A nanobody against RNA polymerase subunit Rpo5: a walk through the changes

The residue to find first on this target is an arginine, fifth from the end of the chain. It sits in a strand and carries a positive charge, so it invites an acidic partner. The target is Rpo5, a DNA-directed RNA polymerase subunit from an unclassified member of the Theionarchaea, and the binder is a nanobody, which reaches its target mainly through three loops, CDR1 to CDR3. The structures and outcomes below are all computed by a structure prediction model, and no experiment has tested them.

Target sequence: MKFDPTHHEIVPEHIKLEDEEVEKLLKDYDITKDKLPLIKVTDPIVKAIGAKPGQVLKIVRKGSPAGEAVAYRLVVK

Starting nanobody: QVQLVESGGGSVQAGGSLRLSCAASGSIRSLSLVGWFRQAPGKEREGVAALDIAIGFPYYADSVKGRFTVSLDNAKNTVYLQMNSLKPEDTALYYCAASTIFSSGALPPEEYDYWGQGTQVTVSA

Structure prediction before any mutation:
Amino acid sequence: MKFDPTHHEIVPEHIKLEDEEVEKLLKDYDITKDKLPLIKVTDPIVKAIGAKPGQVLKIVRKGSPAGEAVAYRLVVK
Amino acid sequence: QVQLVESGGGSVQAGGSLRLSCAASGSIRSLSLVGWFRQAPGKEREGVAALDIAIGFPYYADSVKGRFTVSLDNAKNTVYLQMNSLKPEDTALYYCAASTIFSSGALPPEEYDYWGQGTQVTVSA
């Protein structure tokens, strides 16, 4: 099979959350920031969007077979 | 500590298919990245495919794009590598690896902290 439909999949959106959004997220999930999954500040996507250590990213993938998938990651050095 | 166990390797003729499985000792949802690597004798270990566990987004090496598919089965706590249209060049020891820290450069082995023991794949002409 030469055609691969995955070449048409939309790249996940990476959104820097504001401090108020982060506080709501942590309260809603009843967790502290250190319990979030991590992504390094050296990551090419983190560099591209200008995110800094301590910021939280919301990742949205809309083209998955299950519809929309959302994850949160804390930027670390 | 995460322990990873690969299975599903074997011998197949060129053009054939195999499905590799990677089972994790803990919940696979606690990982950020699960990858498949391979190493032929005398060569460096190379990334083949990887999966962003949180959102299901796949990464592939150019050499396997369109032929291999990585996927997650949450109910079985297992990541799969479906390998189709196999070539003799795919012959290698295949490893499952995982990281708790995500990297969008998902194929370098340096991004991975936990490694399985490997499962042999042999593709004959």
């Amino acid at each position: 099979m030469k055609f691969d439909p995955t070449h048409h999949e939309i790249v996940p959106e990476h959104i820097k959350l504001e401090d108020e959004e982060v506080e709501k997220l942590l309260k809603d999930y009843d967790i502290t920031k250190d319990k979030l999954p991590l992504i390094k500040v050296t990551d090419p996507i983190v560099k591209a969007i200008g995110a800094k250590p301590g910021q939280v990213l919301k990742i949205v993938r809309k083209g998955s077979p299950a519809g929309e998938a959302v994850a949160y990651r804390l930027v670390v050095k | 500590q995460v322990q990873l166990v690969e299975s599903g390797g074997g011998s197949v003729q060129a053009g054939g298919s195999l499905r590799l499985s990677c089972a994790a000792s803990g919940s696979i949802r606690s990982l950020s990245l699960v990858g498949w690597f391979r190493q032929a004798p005398g060569k460096e270990r190379e990334g083949v495919a990887a999966l962003d566990i949180a959102i299901g987004f796949p990464y592939y090496a150019d050499s396997v794009k369109g032929r291999f598919t990585v996927s997650l089965d949450n109910a079985k706590n297992t990541v799969y590598l479906q390998m189709n249209s196999l070539k003799p060049e795919d012959t290698a020891l295949y490893y499952c690896a995982a990281s708790t820290i995500f990297s969008s450069g998902a194929l370098p082995p340096e991004e991975y902290d936990y490694w399985g023991q490997g499962t042999q794949v042999t593709v004959s002409a």

Residues are numbered straight along each chain, not by an antibody scheme. The arginine is R73, and in the starting model the nanobody's D52, in CDR2, forms a salt bridge with it. Nearby in CDR2, I55 lies against the target's P12, I59, R61, A69 and A71, and the backbones of I55 and G56 both hydrogen-bond to R61. F57 rests on E9, P12 and R61. In CDR3, I101 covers L38 and K40, F102 pairs backbone to backbone with L38 while its ring meets I39 and R73, and S104 holds D43. Each round below altered the working design, the best version so far.

Round 1. The changes were S to A at position 32, F to I at position 102 and S to V at position 104. Together they made the modelled interface deteriorate sharply, and the working design stayed as it was. S32, in CDR1, had only a slight contact with the target's P37. F102 had its backbone pairing with L38 and its ring on I39 and R73, while S104 bonded to D43 through both backbone and side chain and also touched I45. The model could not place the variant dependably, so its new contacts are unknown. Valine cannot replace serine's side-chain hydrogen bond, which may have contributed, but the three changes were not separated.

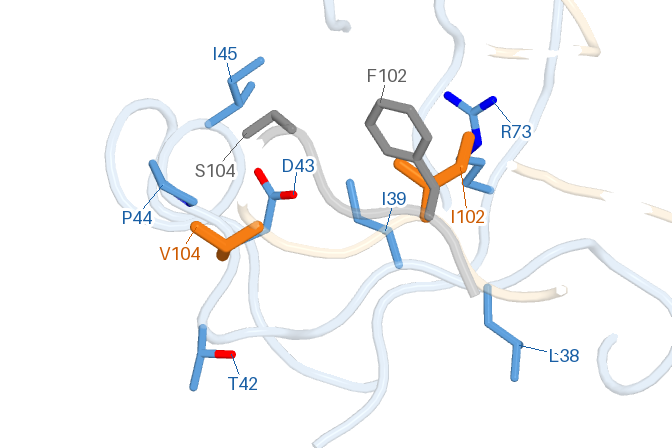
F to I at position 102 and S to V at position 104, laid onto the earlier pose, with old side chains gray, new ones orange and target residues including L38, I39, D43, I45 and R73 blue. Dashes in these pictures mark polar contacts in a single prediction; the text follows the consensus of the predictions, so the two can differ.

Round 2. The change was S to T at position 103, in CDR3. Predicted affinity was lower, and the change was dropped. S103 had made only a light contact with the target's D43, and no reliable arrangement emerged for T103. Threonine keeps the hydroxyl and adds a methyl group, so the extra bulk beside D43 may have been unwelcome.

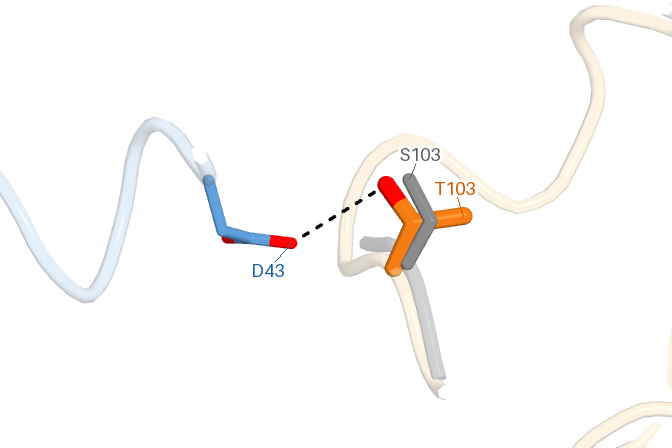
S to T at position 103, shown near the target's D43.

Round 3. The change was F to P at position 57, in CDR2. It was disfavored by the calculation, and F57 stayed. The phenylalanine had covered the target's E9, P12 and R61, while the proline version had no trustworthy pose. Proline is smaller and has no aromatic ring, so it probably offered these residues less surface.

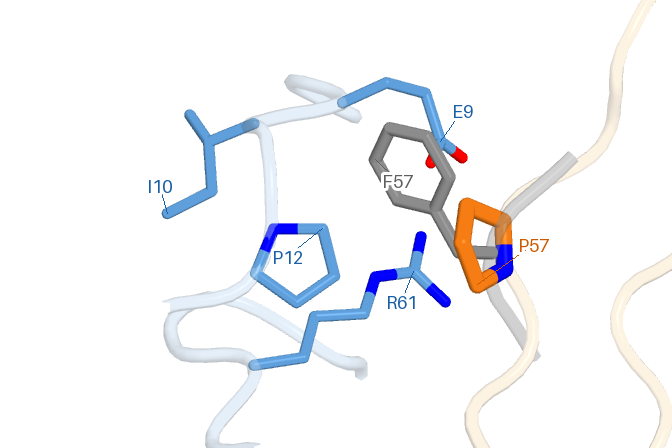
F to P at position 57, with the target's E9, I10, P12 and R61.

Round 4. The change was F to V at position 102, in CDR3. Computed binding went down by a wide margin, leaving the working design in place. F102 had paired with the target's L38 through its backbone and set its ring against I39 and R73. Where V102 would sit was left unresolved. This was a single change, so the loss belongs to it, and valine's smaller, non-aromatic side chain is a likely reason.

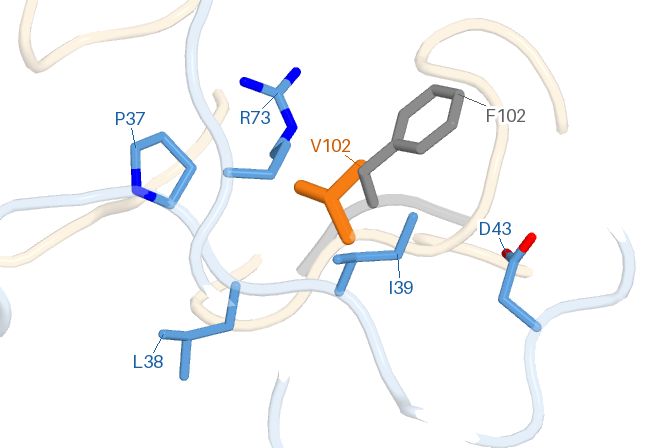
F to V at position 102, with the target's L38, I39 and R73 among the residues drawn.

Round 5. The changes were G to L at position 56, I to T at position 101 and F to L at position 102. The combination was computed to be strongly unfavorable and was not kept. In the working design, G56 gave a backbone hydrogen bond to the target's R61, I101 covered L38 and K40, and F102 held L38, I39 and R73. None of these contacts could be traced in the variant, whose pose was uncertain. Threonine is more polar than isoleucine and leucine lacks phenylalanine's ring, but the round cannot say which change did the harm.

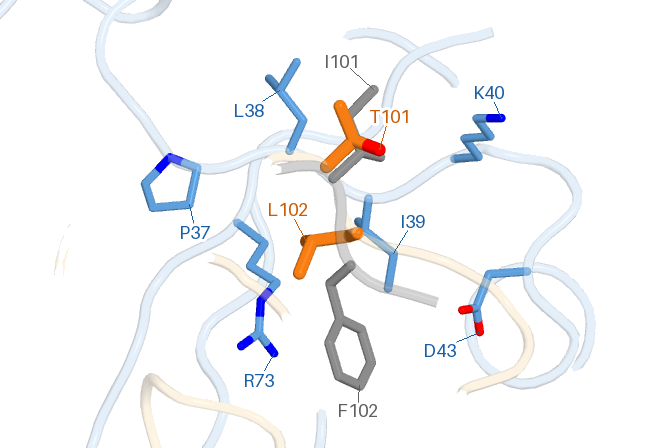
I to T at position 101 and F to L at position 102, laid onto the earlier pose near the target's L38, I39, K40 and R73.

Round 6. The change was F to Y at position 102. Predicted affinity fell, though less drastically than with valine at the same place, and the phenylalanine was retained. Its contacts were those already described, with the target's L38, I39 and R73, and the model did not settle on a position for Y102. Tyrosine keeps the aromatic ring but adds a polar hydroxyl, which may suit this spot poorly.

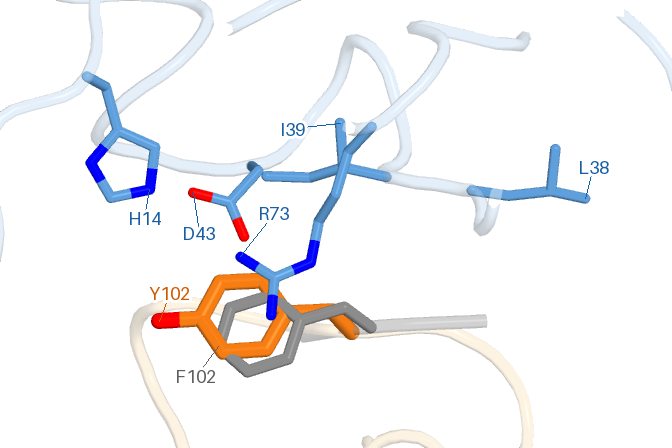
F to Y at position 102, with the target's H14, L38, I39, D43 and R73.

Round 7. The changes were D to E at position 52, F to G at position 57 and I to T at position 101. The modelled interface became much worse, so none was adopted. D52 had its salt bridge with the target's R73, F57 covered E9, P12 and R61, and I101 lay on L38 and K40. No dependable pose shows what replaced them. Glutamate keeps the negative charge on a longer side chain, whereas glycine removes nearly all of F57's surface. That loss of surface may have mattered, but the cost cannot be divided among the three.

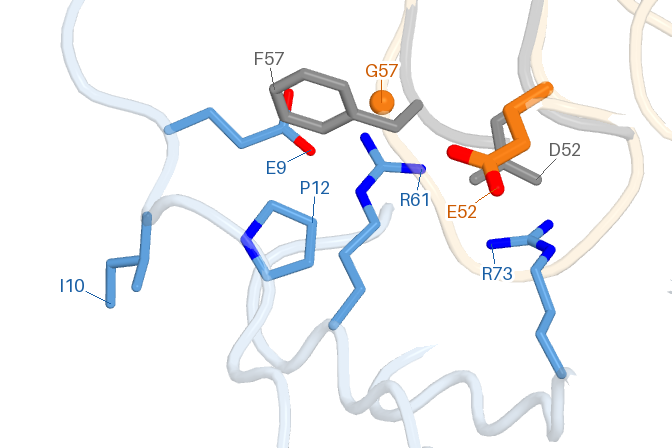
D to E at position 52 and F to G at position 57, laid onto the earlier pose near the target's E9, P12, R61 and R73.

Round 8. The change was S to E at position 103. The calculation disfavored it heavily, and the serine remained. S103 lay lightly against the target's D43, and E103 could not be placed with confidence. Glutamate is larger and negatively charged, so repulsion from the acidic D43 is a reasonable suspicion.

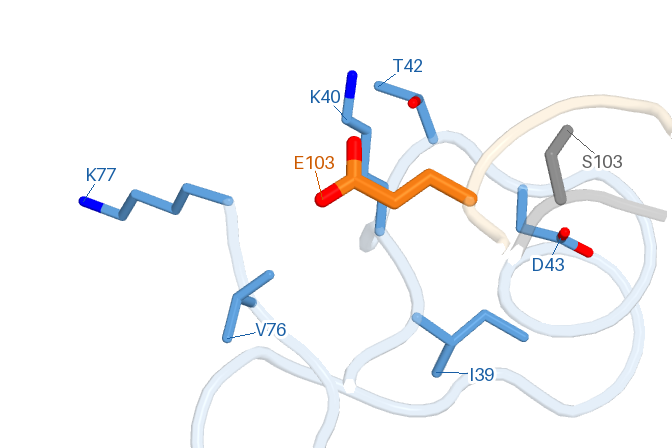
S to E at position 103, laid onto the earlier pose with the target's K40, D43 and K77 among the residues drawn.

Round 9. The changes were G to D at position 56, P to I at position 58 and I to A at position 101. Computed binding dropped steeply, and the working design was unchanged. G56 had its backbone bond to the target's R61, P58 lightly met E9 and R61, and I101 covered L38 and K40. The variant's contacts could not be read from its uncertain pose. Alanine would leave less greasy surface than isoleucine over L38, a possible part of the loss, though the changes came as a set.

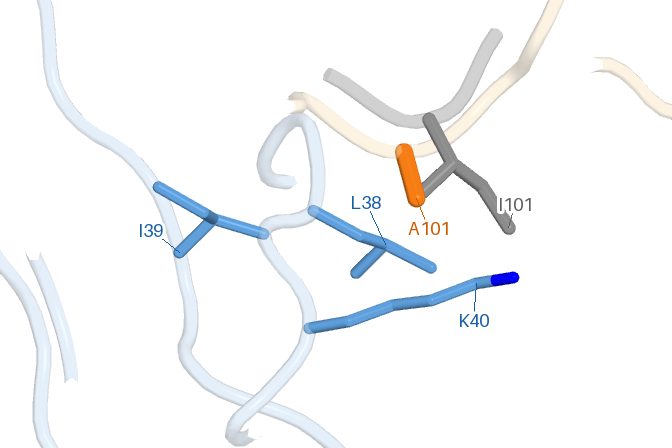
I to A at position 101, with the target's L38, I39 and K40.

Round 10. The change was S to E at position 104, in CDR3. Predicted affinity was far lower, and the change went no further. S104 had made backbone and side-chain hydrogen bonds to the target's D43 and rested on I45. The pose of E104 was not dependable. Since this change stood alone, it accounts for the loss, and placing a negative charge near D43 is the likeliest fault.

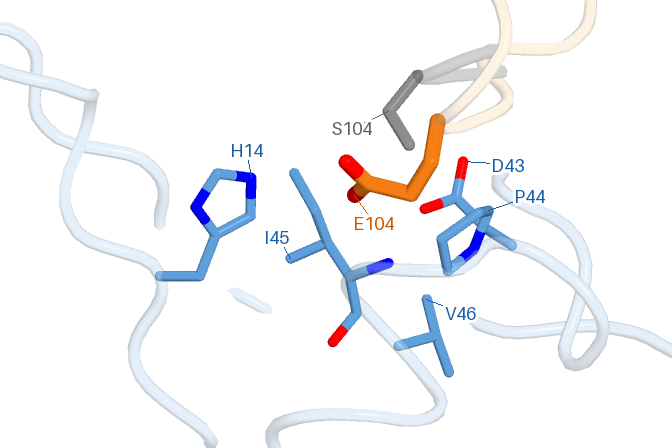
S to E at position 104, laid onto the earlier pose near the target's D43, P44 and I45.

Round 11. The changes were D to P at position 52, P to I at position 58 and I to S at position 101. This set was computed to be highly unfavorable, and all three were discarded. D52 had bridged to the target's R73, P58 had grazed E9 and R61, and I101 had covered L38 and K40. The model offered no firm view of the replacements. Proline has no charge with which to answer R73, which may explain some of the damage, but the other two changes cloud the picture.

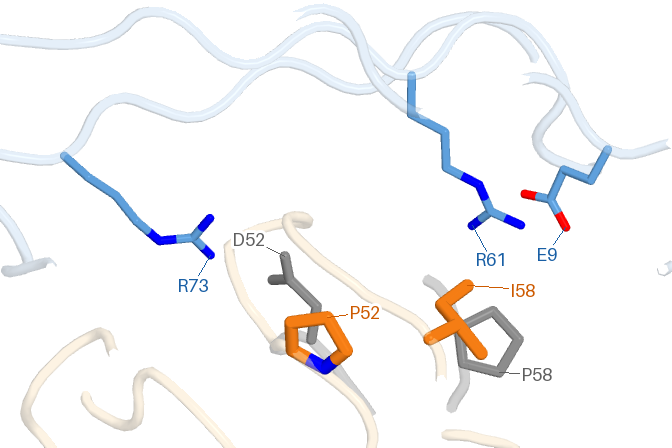
D to P at position 52 and P to I at position 58, laid onto the earlier pose near the target's E9, R61 and R73.

Round 12. The change was P to R at position 108, in CDR3. The modelled interface improved, and R108 was carried forward into the working design. Neither the old proline nor the new arginine made a lasting contact with the target. The contacts therefore do not explain the gain.

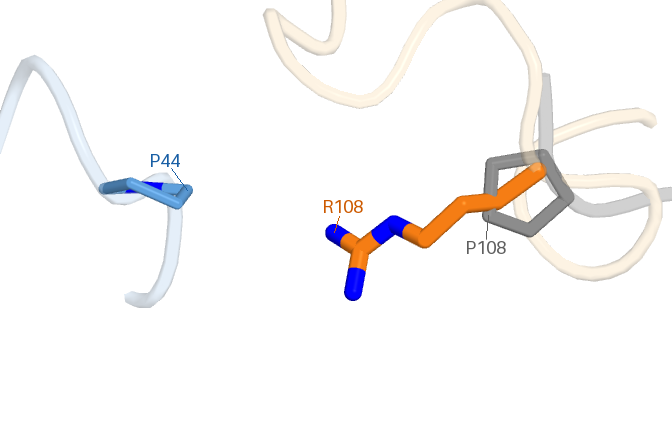
P to R at position 108, with the target's P44.

Round 13. The changes, now made on the design with R108, were F to V at position 57, S to K at position 103 and S to N at position 104. Computed binding fell a long way, and the working design held. F57 had covered the target's E9, V11, P12 and R61, S103 had lightly met D43, and S104 had bonded to D43 and touched I45. These contacts could not be followed into a reliable new pose. Lysine's positive charge might have been expected to suit D43, yet it brought no rescue here. Valine's loss of the aromatic ring may have hurt, but no single change can be blamed.

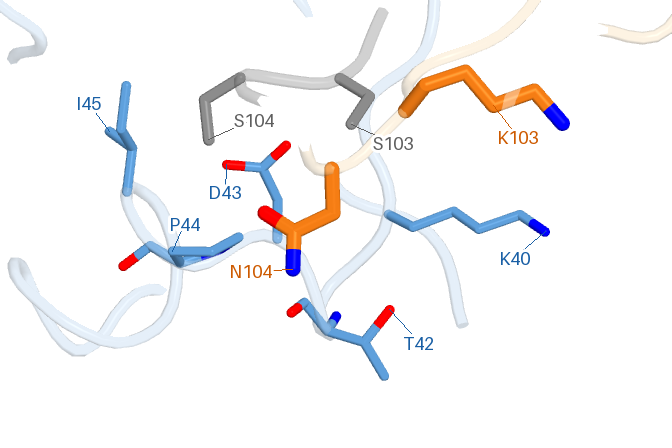
S to K at position 103 and S to N at position 104, laid onto the earlier pose near the target's K40, D43, P44 and I45.

Round 14. The change was S to W at position 104. It was very strongly disfavored by the calculation, so S104 stayed. The serine's hydrogen bonds to the target's D43 and its contact with I45 were the features at stake, and W104 had no settled position. Tryptophan is far larger than serine, and that bulk probably could not be accommodated.

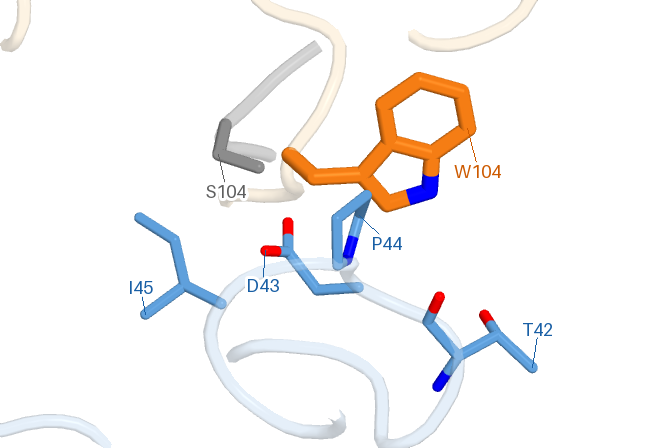
S to W at position 104, laid onto the earlier pose near the target's T42, D43, P44 and I45.

Round 15. The changes were I to W at position 55, F to I at position 57 and S to Y at position 104. Together they lowered predicted affinity severely, and none was kept. I55 had lain on the target's P12, R61 and A69 with a backbone bond to R61, F57 had covered E9, V11, P12 and R61, and S104 had held D43 and I45. The variant yielded no clear pose. Two of the new side chains are much bulkier than the old, which may have disturbed the fit, but their effects were not isolated.

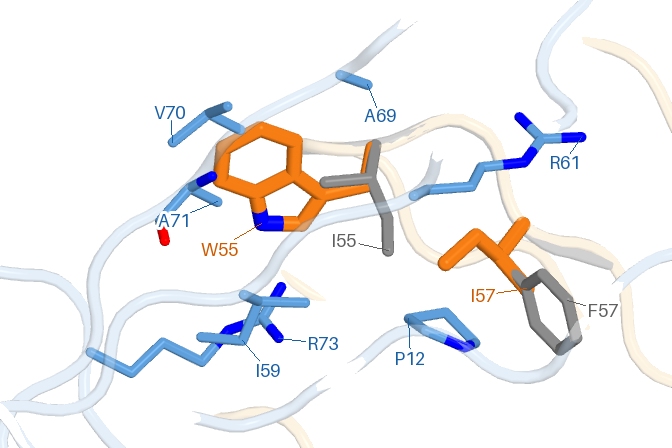
I to W at position 55 and F to I at position 57, laid onto the earlier pose near the target's P12, R61, A69 and A71.

Round 16. The change was G to P at position 56. The modelled interface deteriorated, and the glycine was kept. Here the new contacts could be read. P56 still made the backbone hydrogen bond to the target's R61, and F57 gained a contact with I10. Next door, however, I55 lost both its own backbone bond to R61 and its contact with A69. Those losses may outweigh the gain, perhaps because proline is bulkier and stiffer than glycine.

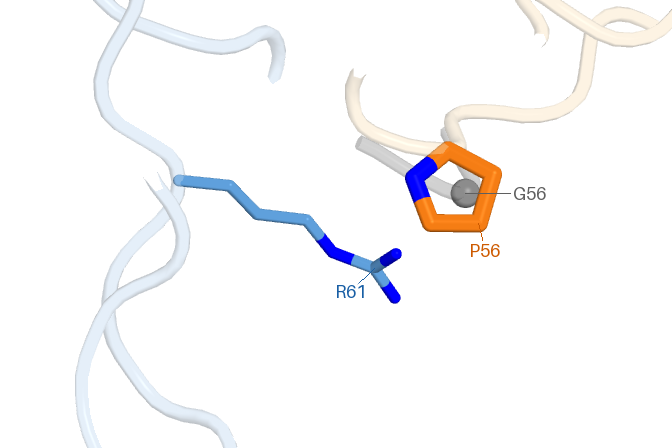
G to P at position 56, with the target's R61.

Round 17. The changes were L to F at position 31, S to T at position 99 and G to L at position 105. The trio was computed to be far more favorable than the working design, and all three were carried forward. L31, in CDR1, and S99, in CDR3, had no lasting contact with the target, nor did their replacements. G105, also in CDR3, had only brushed D43, whereas L105 settled against P44. Leucine's greasy side chain suits a proline, so this contact may have helped, but the changes were not tested apart.

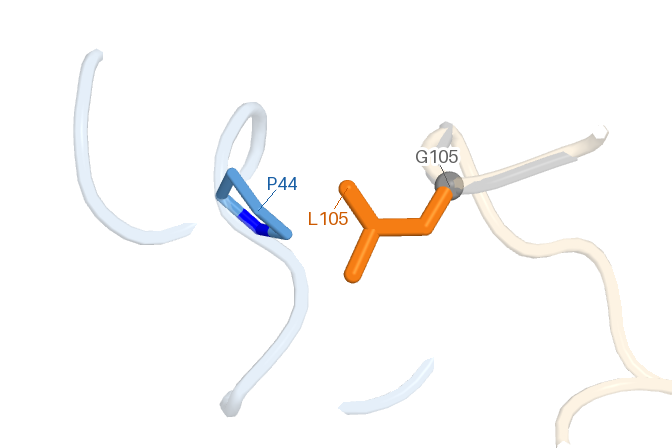
G to L at position 105, with the target's P44.

The best design overall was this one, carrying F31, T99, L105 and R108, and its predicted affinity was far higher than that of the starting nanobody.

Final nanobody: QVQLVESGGGSVQAGGSLRLSCAASGSIRSFSLVGWFRQAPGKEREGVAALDIAIGFPYYADSVKGRFTVSLDNAKNTVYLQMNSLKPEDTALYYCAATTIFSSLALRPEEYDYWGQGTQVTVSA

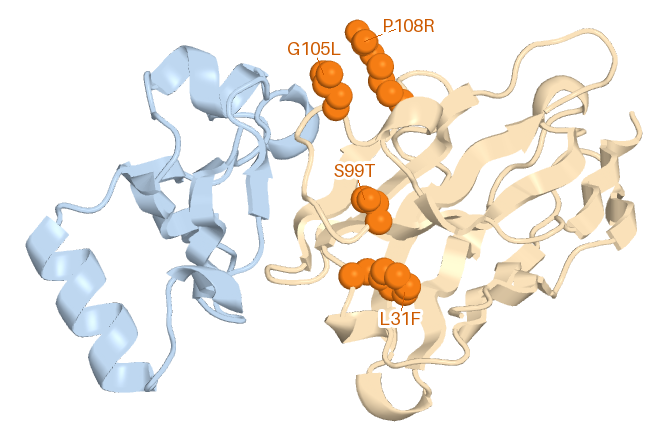
The whole final complex, with the target pale blue, the nanobody pale orange and the side chains that differ from the start shown as orange spheres.

What this target wants, as far as the predictions go, is a binder that keeps two loops in place. In CDR3, position 102 favors phenylalanine, set against the target's I39 and R73. Valine and tyrosine each did worse alone, and isoleucine and leucine failed in groups. Position 104 favors a small serine that can hydrogen-bond to D43. Glutamate and tryptophan there were each heavily disfavored alone, so acidic or very bulky side chains are best avoided. Position 103 also favors serine, since threonine and glutamate both lowered the prediction.

In CDR2, position 57 favors a broad aromatic side chain over P12 and R61, and position 56 favors glycine, with proline worse at each when tried alone. An acid at position 52 facing R73, and greasy isoleucines at 55 and 101, look sensible from their contacts, but their replacements were tested only in company, so that advice is tentative. A greasy side chain at 105, against P44, is promising on the same terms. Arginine at 108 was favored on its own, for reasons the contacts do not reveal.